# Mutating a minibinder against a TonB C-terminal domain-containing protein

The target was a TonB C-terminal domain-containing protein from Comamonadaceae, possibly a single domain of it. Its site combined a hydrophobic N-terminal helix with strands, loops and several charged side chains.

Target sequence: MRFIKTLSCAWAGLLAACGAPGPASTTASVASPGAQPATVAGTGIPIPSSSARAREWSDYKLRAAQRIHAANPGETFAGPLPDPLQSIPVLQVHLNRDGSVRDITVLRTPKQSPQTLEMAMRAIRRAAPFGPVGHLPRPWQFNETFLYNEDLKFQLRSLVEATP

Starting minibinder, 84 residues in four helices: QRRPEDYSDDEFDDLMLAIPFFREAMIRALSADNEEELDAIFRQVEAMIRAAEAEDPEEAREAREYFRVMRERMRRLLRRRAAQ

The two are predicted to dock like this:
Amino acid sequence: MRFIKTLSCAWAGLLAACGAPGPASTTASVASPGAQPATVAGTGIPIPSSSARAREWSDYKLRAAQRIHAANPGETFAGPLPDPLQSIPVLQVHLNRDGSVRDITVLRTPKQSPQTLEMAMRAIRRAAPFGPVGHLPRPWQFNETFLYNEDLKFQLRSLVEATP
Amino acid sequence: QRRPEDYSDDEFDDLMLAIPFFREAMIRALSADNEEELDAIFRQVEAMIRAAEAEDPEEAREAREYFRVMRERMRRLLRRRAAQ
């Protein structure tokens, strides 16, 4: 896969350096508090919770990820994502009106370390309830990607995306 | 060499997650909740491919073919998940 080397360099250049492209970083900062870099160092830089309820699903998803992270001490890792990642389960959390978990749907089953699927489900349930959703559009659900390292500790995609 | 549209959905996702250029975009796209979020990811990938065209047009052309399949698959996936 010859194009991979050249395009990887371009990716890095666009994302990291030339322009810290996180062009997003400037845009995200302007857009909303929910876009702040909540570093995965990450107990939690307090995400803006001055509002009692999330106003939209993007904010709710971010707050839910913060709750999952905080509820699972010793099961998360800090720092850059390894390449490759050990396991990448993707889950959809279905919510009752009060923010309790109604069900968890598996969107992607990991091929390696399949026990991480159950670990991710438990991590979600430890953080429940996630706060009421009756004011948000149906369906009452959100998706999350777990990013496991070799030690079977995780980062959450929503928190990583908010950071850069 | 196989064409990107000839992979099964699972094979395609695994392939894209293994390619450093596409890995981060795939991680983001797999848990996208709405069309706006997905479209933002795609604009980023498109910008990256355009930047790469000046350096290696042949590689950029190949990346566009993989990106086309990625867009079609991720939109299909999002719409299935939203309909449930």
């Amino acid at each position: 896969m010859r194009f991979i080397k050249t395009l990887s360099c371009a990716w890095a250049g666009l994302l990291a350096a030339c322009g810290a492209p996180g062009p997003a970083s400037t845009t995200a900062s302007v857009a909303s508090p929910g876009a702040q870099p909540a570093t995965v160092a990450g107990t939690g830089i307090p995400i803006p919770s001055s509002s009692a309820r999330a106003r939209e699903w993007s904010d709710y998803k971010l707050r839910a990820a913060q709750r999952i992270h905080a509820a699972n001490p010793g099961e998360t890792f800090a720092g850059p994502l390894p390449d490759p990642l050990q396991s990448i389960p993707v889950l959809q959390v279905h919510l009752n009106r009060d923010g309790s978990v109604r069900d968890i749907t598996v969107l992607r089953t990991p091929k390696q370390s399949p026990q991480t699927l159950e670990m991710a489900m438990r991590a979600i349930r430890r953080a429940a309830p996630f706060g009421p959703v009756g004011h948000l559009p149906r369906p009452w659900q959100f998706n999350e990607t777990f990013l496991y390292n070799e030690d079977l500790k995780f980062q959450l995609r929503s928190l990583v995306e908010a950071t850069p | 060499q196989r064409r990107p549209e000839d992979y099964s959905d699972d094979e395609f996702d695994d392939l894209m997650l293994a390619i450093p250029f596409f890995r981060e975009a795939m991680i983001r796209a797999l848990s996208a909740d709405n069309e706006e979020e997905l479209d933002a990811i795609f604009r980023q990938v498109e910008a990256m491919i355009r930047a790469a065209e000046a350096e290696d047009p042949e590689e950029a052309r190949e990346a566009r073919e993989y990106f086309r399949v990625m867009r079609e698959r991720m939109r299909r996936l999002l719409r299935r998940r939203a309909a449930q």

All structures and binding effects here were computed rather than measured, so however reasonable they look, they remain predictions. Each trial mutated the working design, meaning the best binder so far, and was compared with it.

## Trial 1: R28Y and S31W

In binder helix 2, R28 formed a salt bridge with target E161 while lying against R157. S31 hydrogen-bonded to target K61 and T145 and touched N143 and E144.

The variant was predicted to bind far worse and was dropped. It could not be placed reliably on the target. Tryptophan may have been too bulky for the serine's niche, though losing the salt bridge could also have mattered.

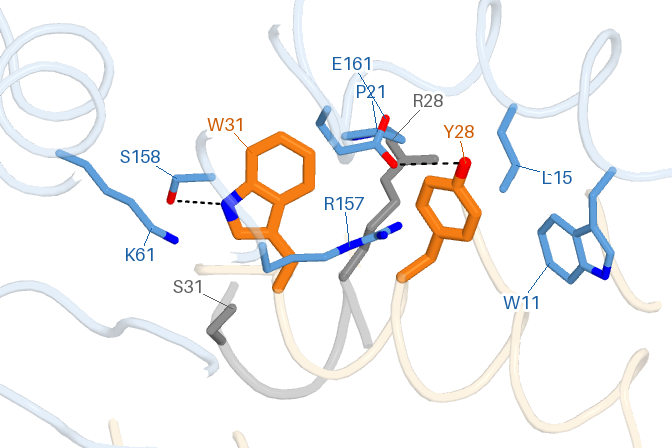
S31W and R28Y near target K61, R157 and E161, with old side chains gray, new ones orange and target residues blue. Dashes in these pictures mark polar contacts in a single prediction; some don't hold up in repeat predictions, and the text doesn't count them.

## Trial 2: E37A and A63E

E37, in helix 3, sat near the like-charged target E161, and A63, in helix 4, rested against target F3.

These mutations were expected to reduce affinity sharply and were discarded. No dependable binding geometry emerged. A carboxylate pressed against an aromatic ring was one plausible cost, but neither mutation was tested alone.

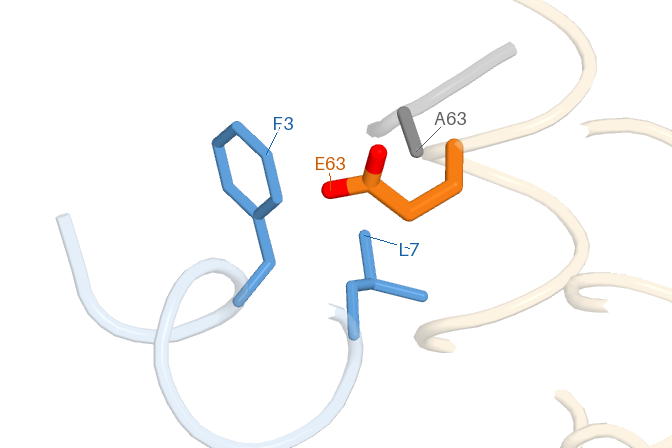
A63E, laid onto the earlier design's pose, beside target F3 and L7.

## Trial 3: L15F, F22Y and R23I

L15, in helix 1, touched target M1. In helix 2, F22 met target F3, while R23 lay against target L85 and hydrogen-bonded to the P82 backbone.

Predicted binding was much worse, so the starting design stayed. The complex was too uncertain to interpret, leaving crowding by larger side chains and the lost arginine hydrogen bond as guesses.

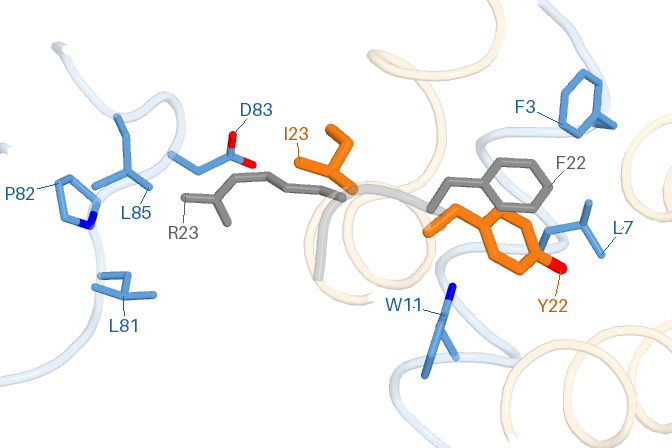
R23I and F22Y, laid onto the earlier design's pose, near target F3, P82 and L85.

## Trial 4: D13E, M48A and R81N

D13, in helix 1, had no lasting target contact. M48, in helix 3, leaned on target W11 and L14, and R81, in helix 4, touched target L107.

Together the mutations were expected to enhance affinity greatly, and this became the working design. E13 formed a salt bridge with target R108, A48 still touched target W11, and N81 kept target L107 while adding a backbone hydrogen bond to Q92. Glutamate's extra methylene probably supplied the reach for that bridge, although the gain belonged to the set as a whole.

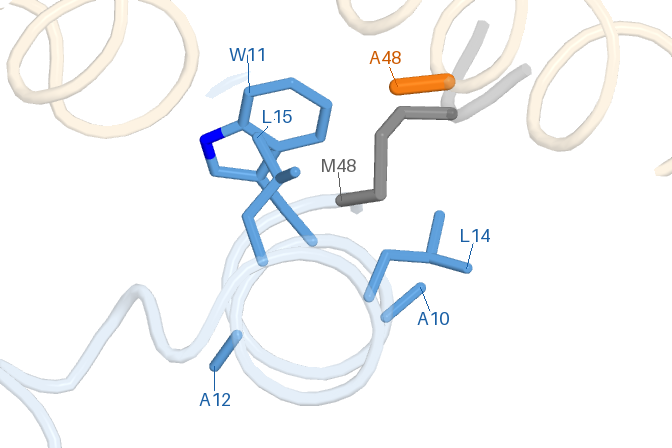
M48A beside target W11 and L14.

## Trial 5: D14G

D14, in helix 1, made salt bridges with target R108 and K111.

With glycine there, the design was predicted to bind worse, and aspartate stayed. G14 had no persistent partner, and binder S31 lost its hold on target K61, N143 and E144. Removing a complementary charge and loosening the helix were both likely costs.

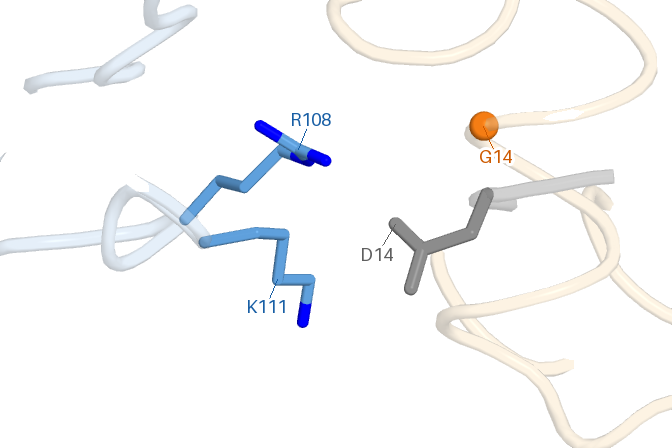
D14G opposite target R108 and K111.

## Trial 6: F21S and Y66M

F21, in helix 2, nestled against target L7 and W11, with a backbone hydrogen bond to W11. Y66, in helix 4, touched target M1.

The pair was expected to reduce affinity and was not kept. S21 still reached both target residues but lacked the hydrogen bond, and M66 made no regular contact. A small polar serine probably covered this hydrophobic surface less well than a phenyl ring.

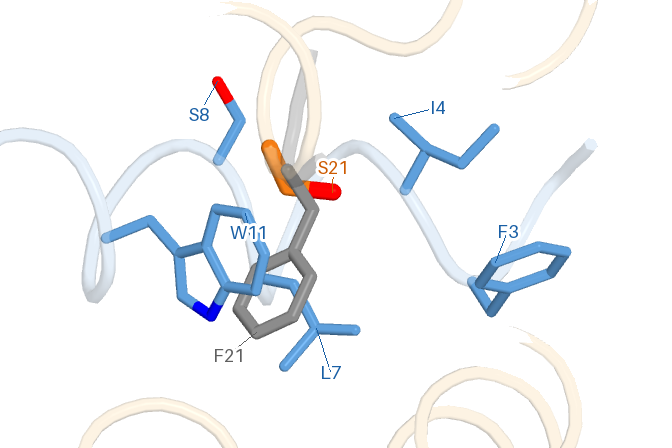
F21S next to target L7 and W11.

## Trial 7: E37N and E59R

E37 now formed a salt bridge with target K61, still near E161. E59, in helix 4, touched target R2 and F3 and hydrogen-bonded to the F3 backbone.

A large predicted loss of affinity ruled this variant out. The binder shifted, with N37 disengaged, R59 against target A10 and binder F21 off target L7. Losing polar anchors at separate parts of the site may have let it slide.

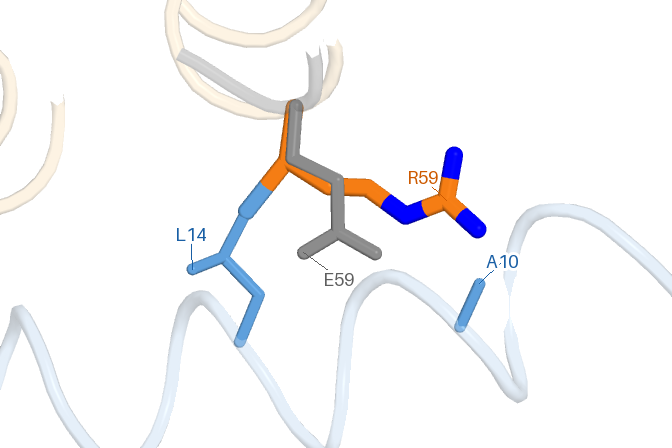
E59R near target A10 and L14, with the old binder laid onto the new pose.

## Trial 8: F21E, E37Y and E62A

F21 lay on target L7 and W11, E37 paired with target K61, and E62, in helix 4, touched target F3.

This combination was predicted to bind far worse and was set aside. In a shifted pose, E21 met target S8, Y37 found no stable partner and A62 still touched target F3. Binder D14 also lost its bridge to target R108. A charge at position 21 plausibly suited the hydrophobic helix poorly, though E37Y could have contributed.

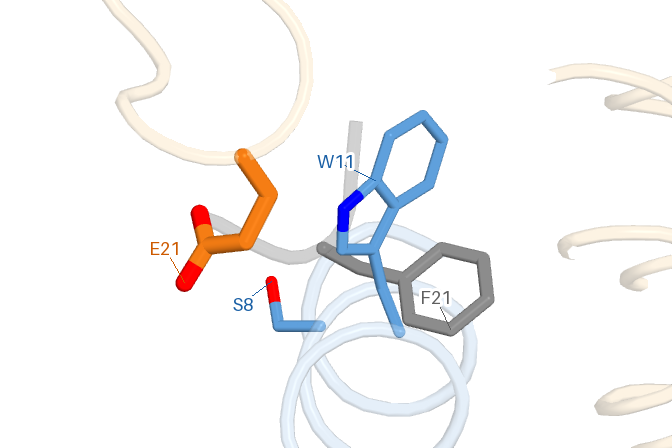
F21E near target S8 and W11, with the old binder laid onto the new pose.

## Trial 9: L30M, D33H and E37K

L30, in helix 2, rested on target R108. D33, in the following loop, touched target N143 and hydrogen-bonded to its backbone. Both D33 and E37 formed salt bridges with target K61.

The mutations were expected to reduce affinity severely, so the working design stood. No trustworthy pose was found. Removing both acids and setting a lysine near target K61 may have turned attraction into repulsion.

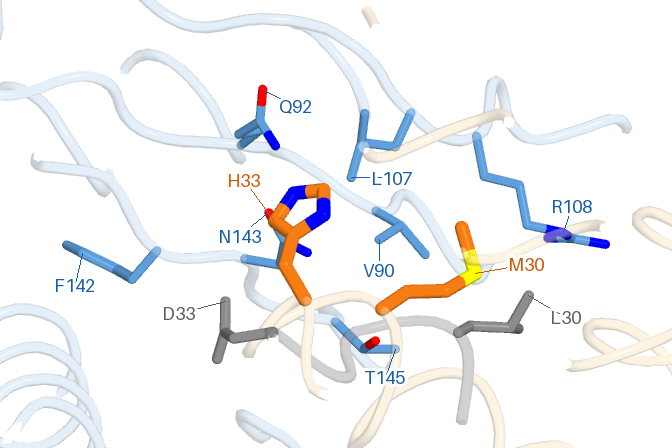
D33H and L30M, laid onto the earlier design's pose, near target R108, F142 and N143.

## Trial 10: A48G and E59S

A48 touched target W11, while E59 lay against target R2 and F3 and bonded to the F3 backbone.

The variant was predicted to bind better, and both mutations were carried forward. G48 only grazed target W11. S59 kept the backbone bond, touched target F3 and L7 and hydrogen-bonded to T6, while binder E62 gained bonds to the target backbone at M1 and F3. Smaller side chains may have let the target helix settle closer, but their separate effects were unknown.

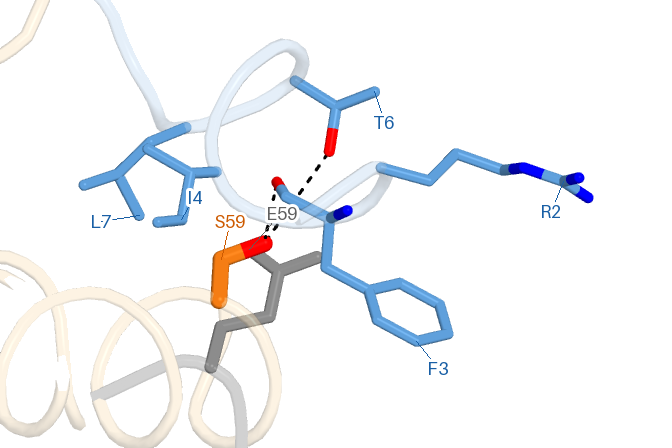
E59S among target F3, T6 and L7.

## Trial 11: D33E

D33 linked the binder loop to target K61 by a salt bridge and to the N143 backbone by a hydrogen bond.

Lengthening it was expected to reduce affinity greatly, and aspartate was retained. E33 made the same contacts, but binder I27 lost a backbone hydrogen bond to target T145, and binder S31 parted from target K61 and N143. With serine at 31, the longer acid seemingly fitted only at its neighbours' expense.

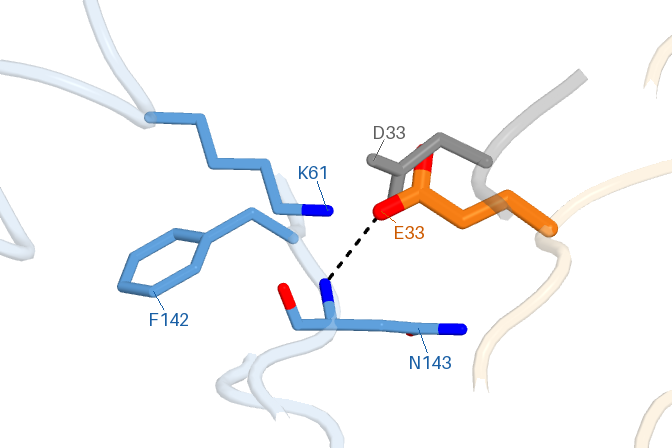
D33E beside target K61, F142 and N143.

## Trial 12: D14N and D33A

D14 paired with target R108 and K111, and D33 held target K61 and N143.

Without these acids the binder was predicted to bind far worse, so neither mutation was kept. N14 merely brushed target R108, and A33 hardly reached target N143. Binder I27 and S31 lost contacts too. The missing salt bridges were the likely cause, consistent with D14G.

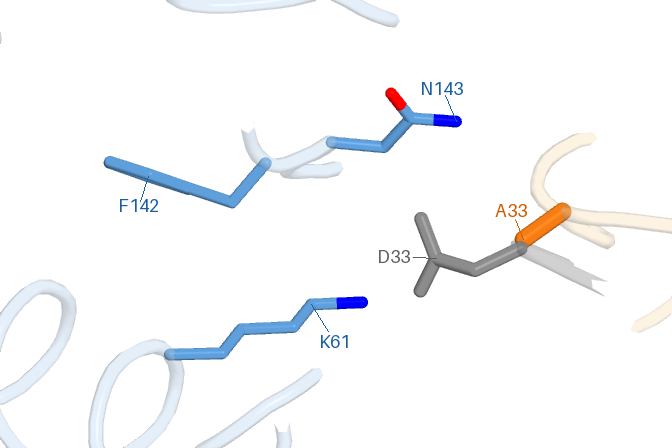
D33A beside target K61, F142 and N143.

## Trial 13: G48K

G48, in helix 3, had only marginal contact with target W11.

Predicted affinity was essentially unchanged, and glycine stayed. K48 lay along target W11 and L14, but binder L15, F22 and R23 lost contacts with target M1, I4 and D83, respectively. The local gain may have been offset by those losses.

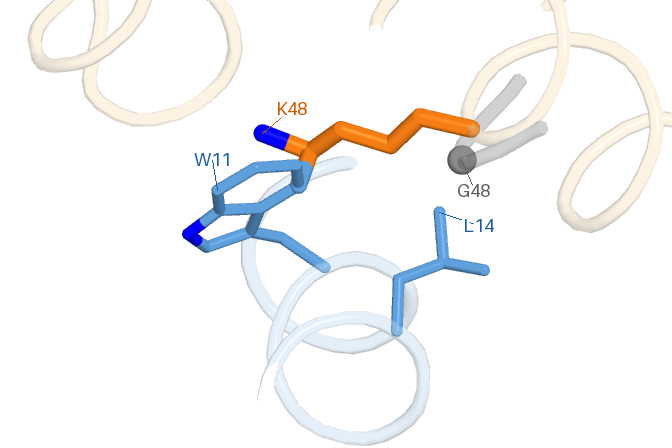
G48K against target W11 and L14.

## Trial 14: S31G

S31, at the end of helix 2, touched target N143 and E144 and hydrogen-bonded to K61, T145 and R157.

Removing its side chain was expected to enhance affinity, and G31 joined the working design. It made backbone hydrogen bonds to target N143 and R157. Farther off, binder E13 gained a bridge to target K111, while binder D14 lost its bridge to target R108. Glycine probably let the backbone approach the target strand more closely, which would also fit the result with tryptophan.

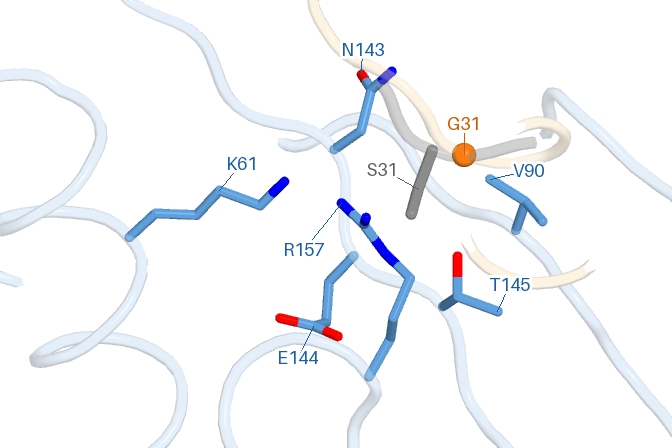
S31G near target N143, T145 and R157.

## Trial 15: R23N

R23, in helix 2, now only skimmed target L81, D83 and L85.

The asparagine variant was predicted to bind much worse and was rejected. N23 had no consistent contact, binder I27 left target L85, and binder E13 lost its bridge to target K111, although the bridge from binder D14 to target R108 returned. These modest changes did not explain so large a drop.

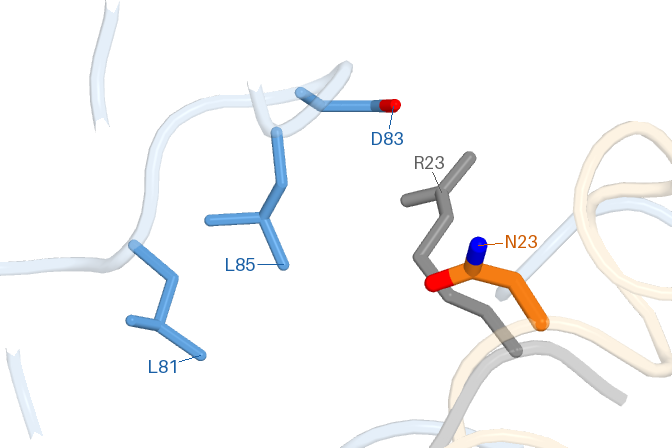
R23N facing target L81, D83 and L85.

## Trial 16: D33E, A51E and S59D

D33 still held target K61 and N143. A51, in helix 3, scarcely met target L14, and S59 touched target F3 and L7.

The variant was predicted to bind about as well, leaving the working design in place. E33 kept the aspartate's contacts and added target F142, E51 grazed target A10, and D59 touched target F3 and bonded to its backbone. G31 may have made room for the glutamate that was costly in trial 11, or the accompanying mutations may have compensated.

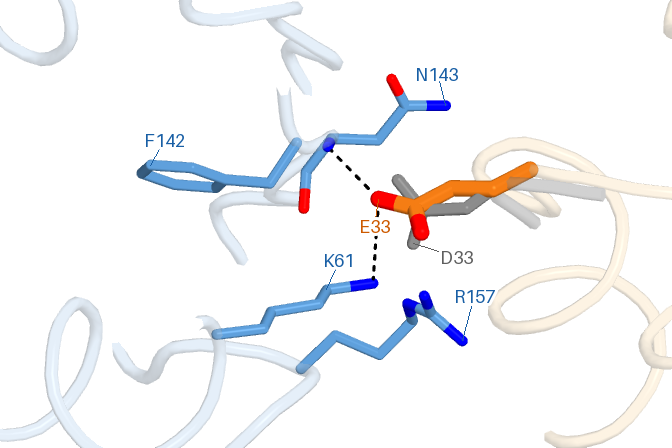
D33E near target K61, F142, N143 and R157.

## The final design

The best design came from trial 14 and carried D13E, S31G, M48G, E59S and R81N. It was predicted to bind far better than the start, with a confidently modelled interface.

Final sequence: QRRPEDYSDDEFEDLMLAIPFFREAMIRALGADNEEELDAIFRQVEAGIRAAEAEDPESAREAREYFRVMRERMRRLLRRNAAQ

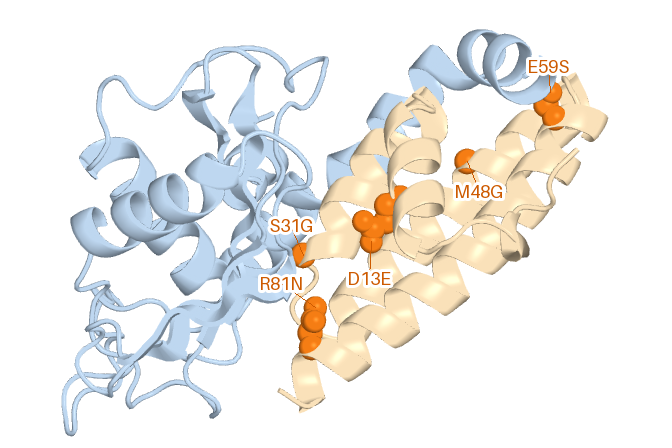
The whole final complex, with the target pale blue, the binder pale orange and side chains that differ from the start as orange spheres.

## What the predictions favored

The predictions favored acids facing the target's basic residues: binder D10, E13 and D14 at the R108 and K111 patch, and binder D33 at target K61 and the N143 backbone. Aspartate was the safer choice at 33. Binder R28 supplied the opposite charge for target E161.

Hydrophobic side chains carried much of the remaining interface, with binder F21 on target L7 and W11, L17 on target I88, and I27 on target L81, L85 and L147. Small residues were favored at close approaches, most clearly glycine at 31 and, less certainly, serine at 59. Position 48 accepted glycine or lysine about equally.

The predictions argued against removing the acids at 14 or 33, or replacing R23. Bulk at 31, polar residues at 21, arginine at 59 and replacements for E37 also looked best avoided, although each was seen only alongside other mutations.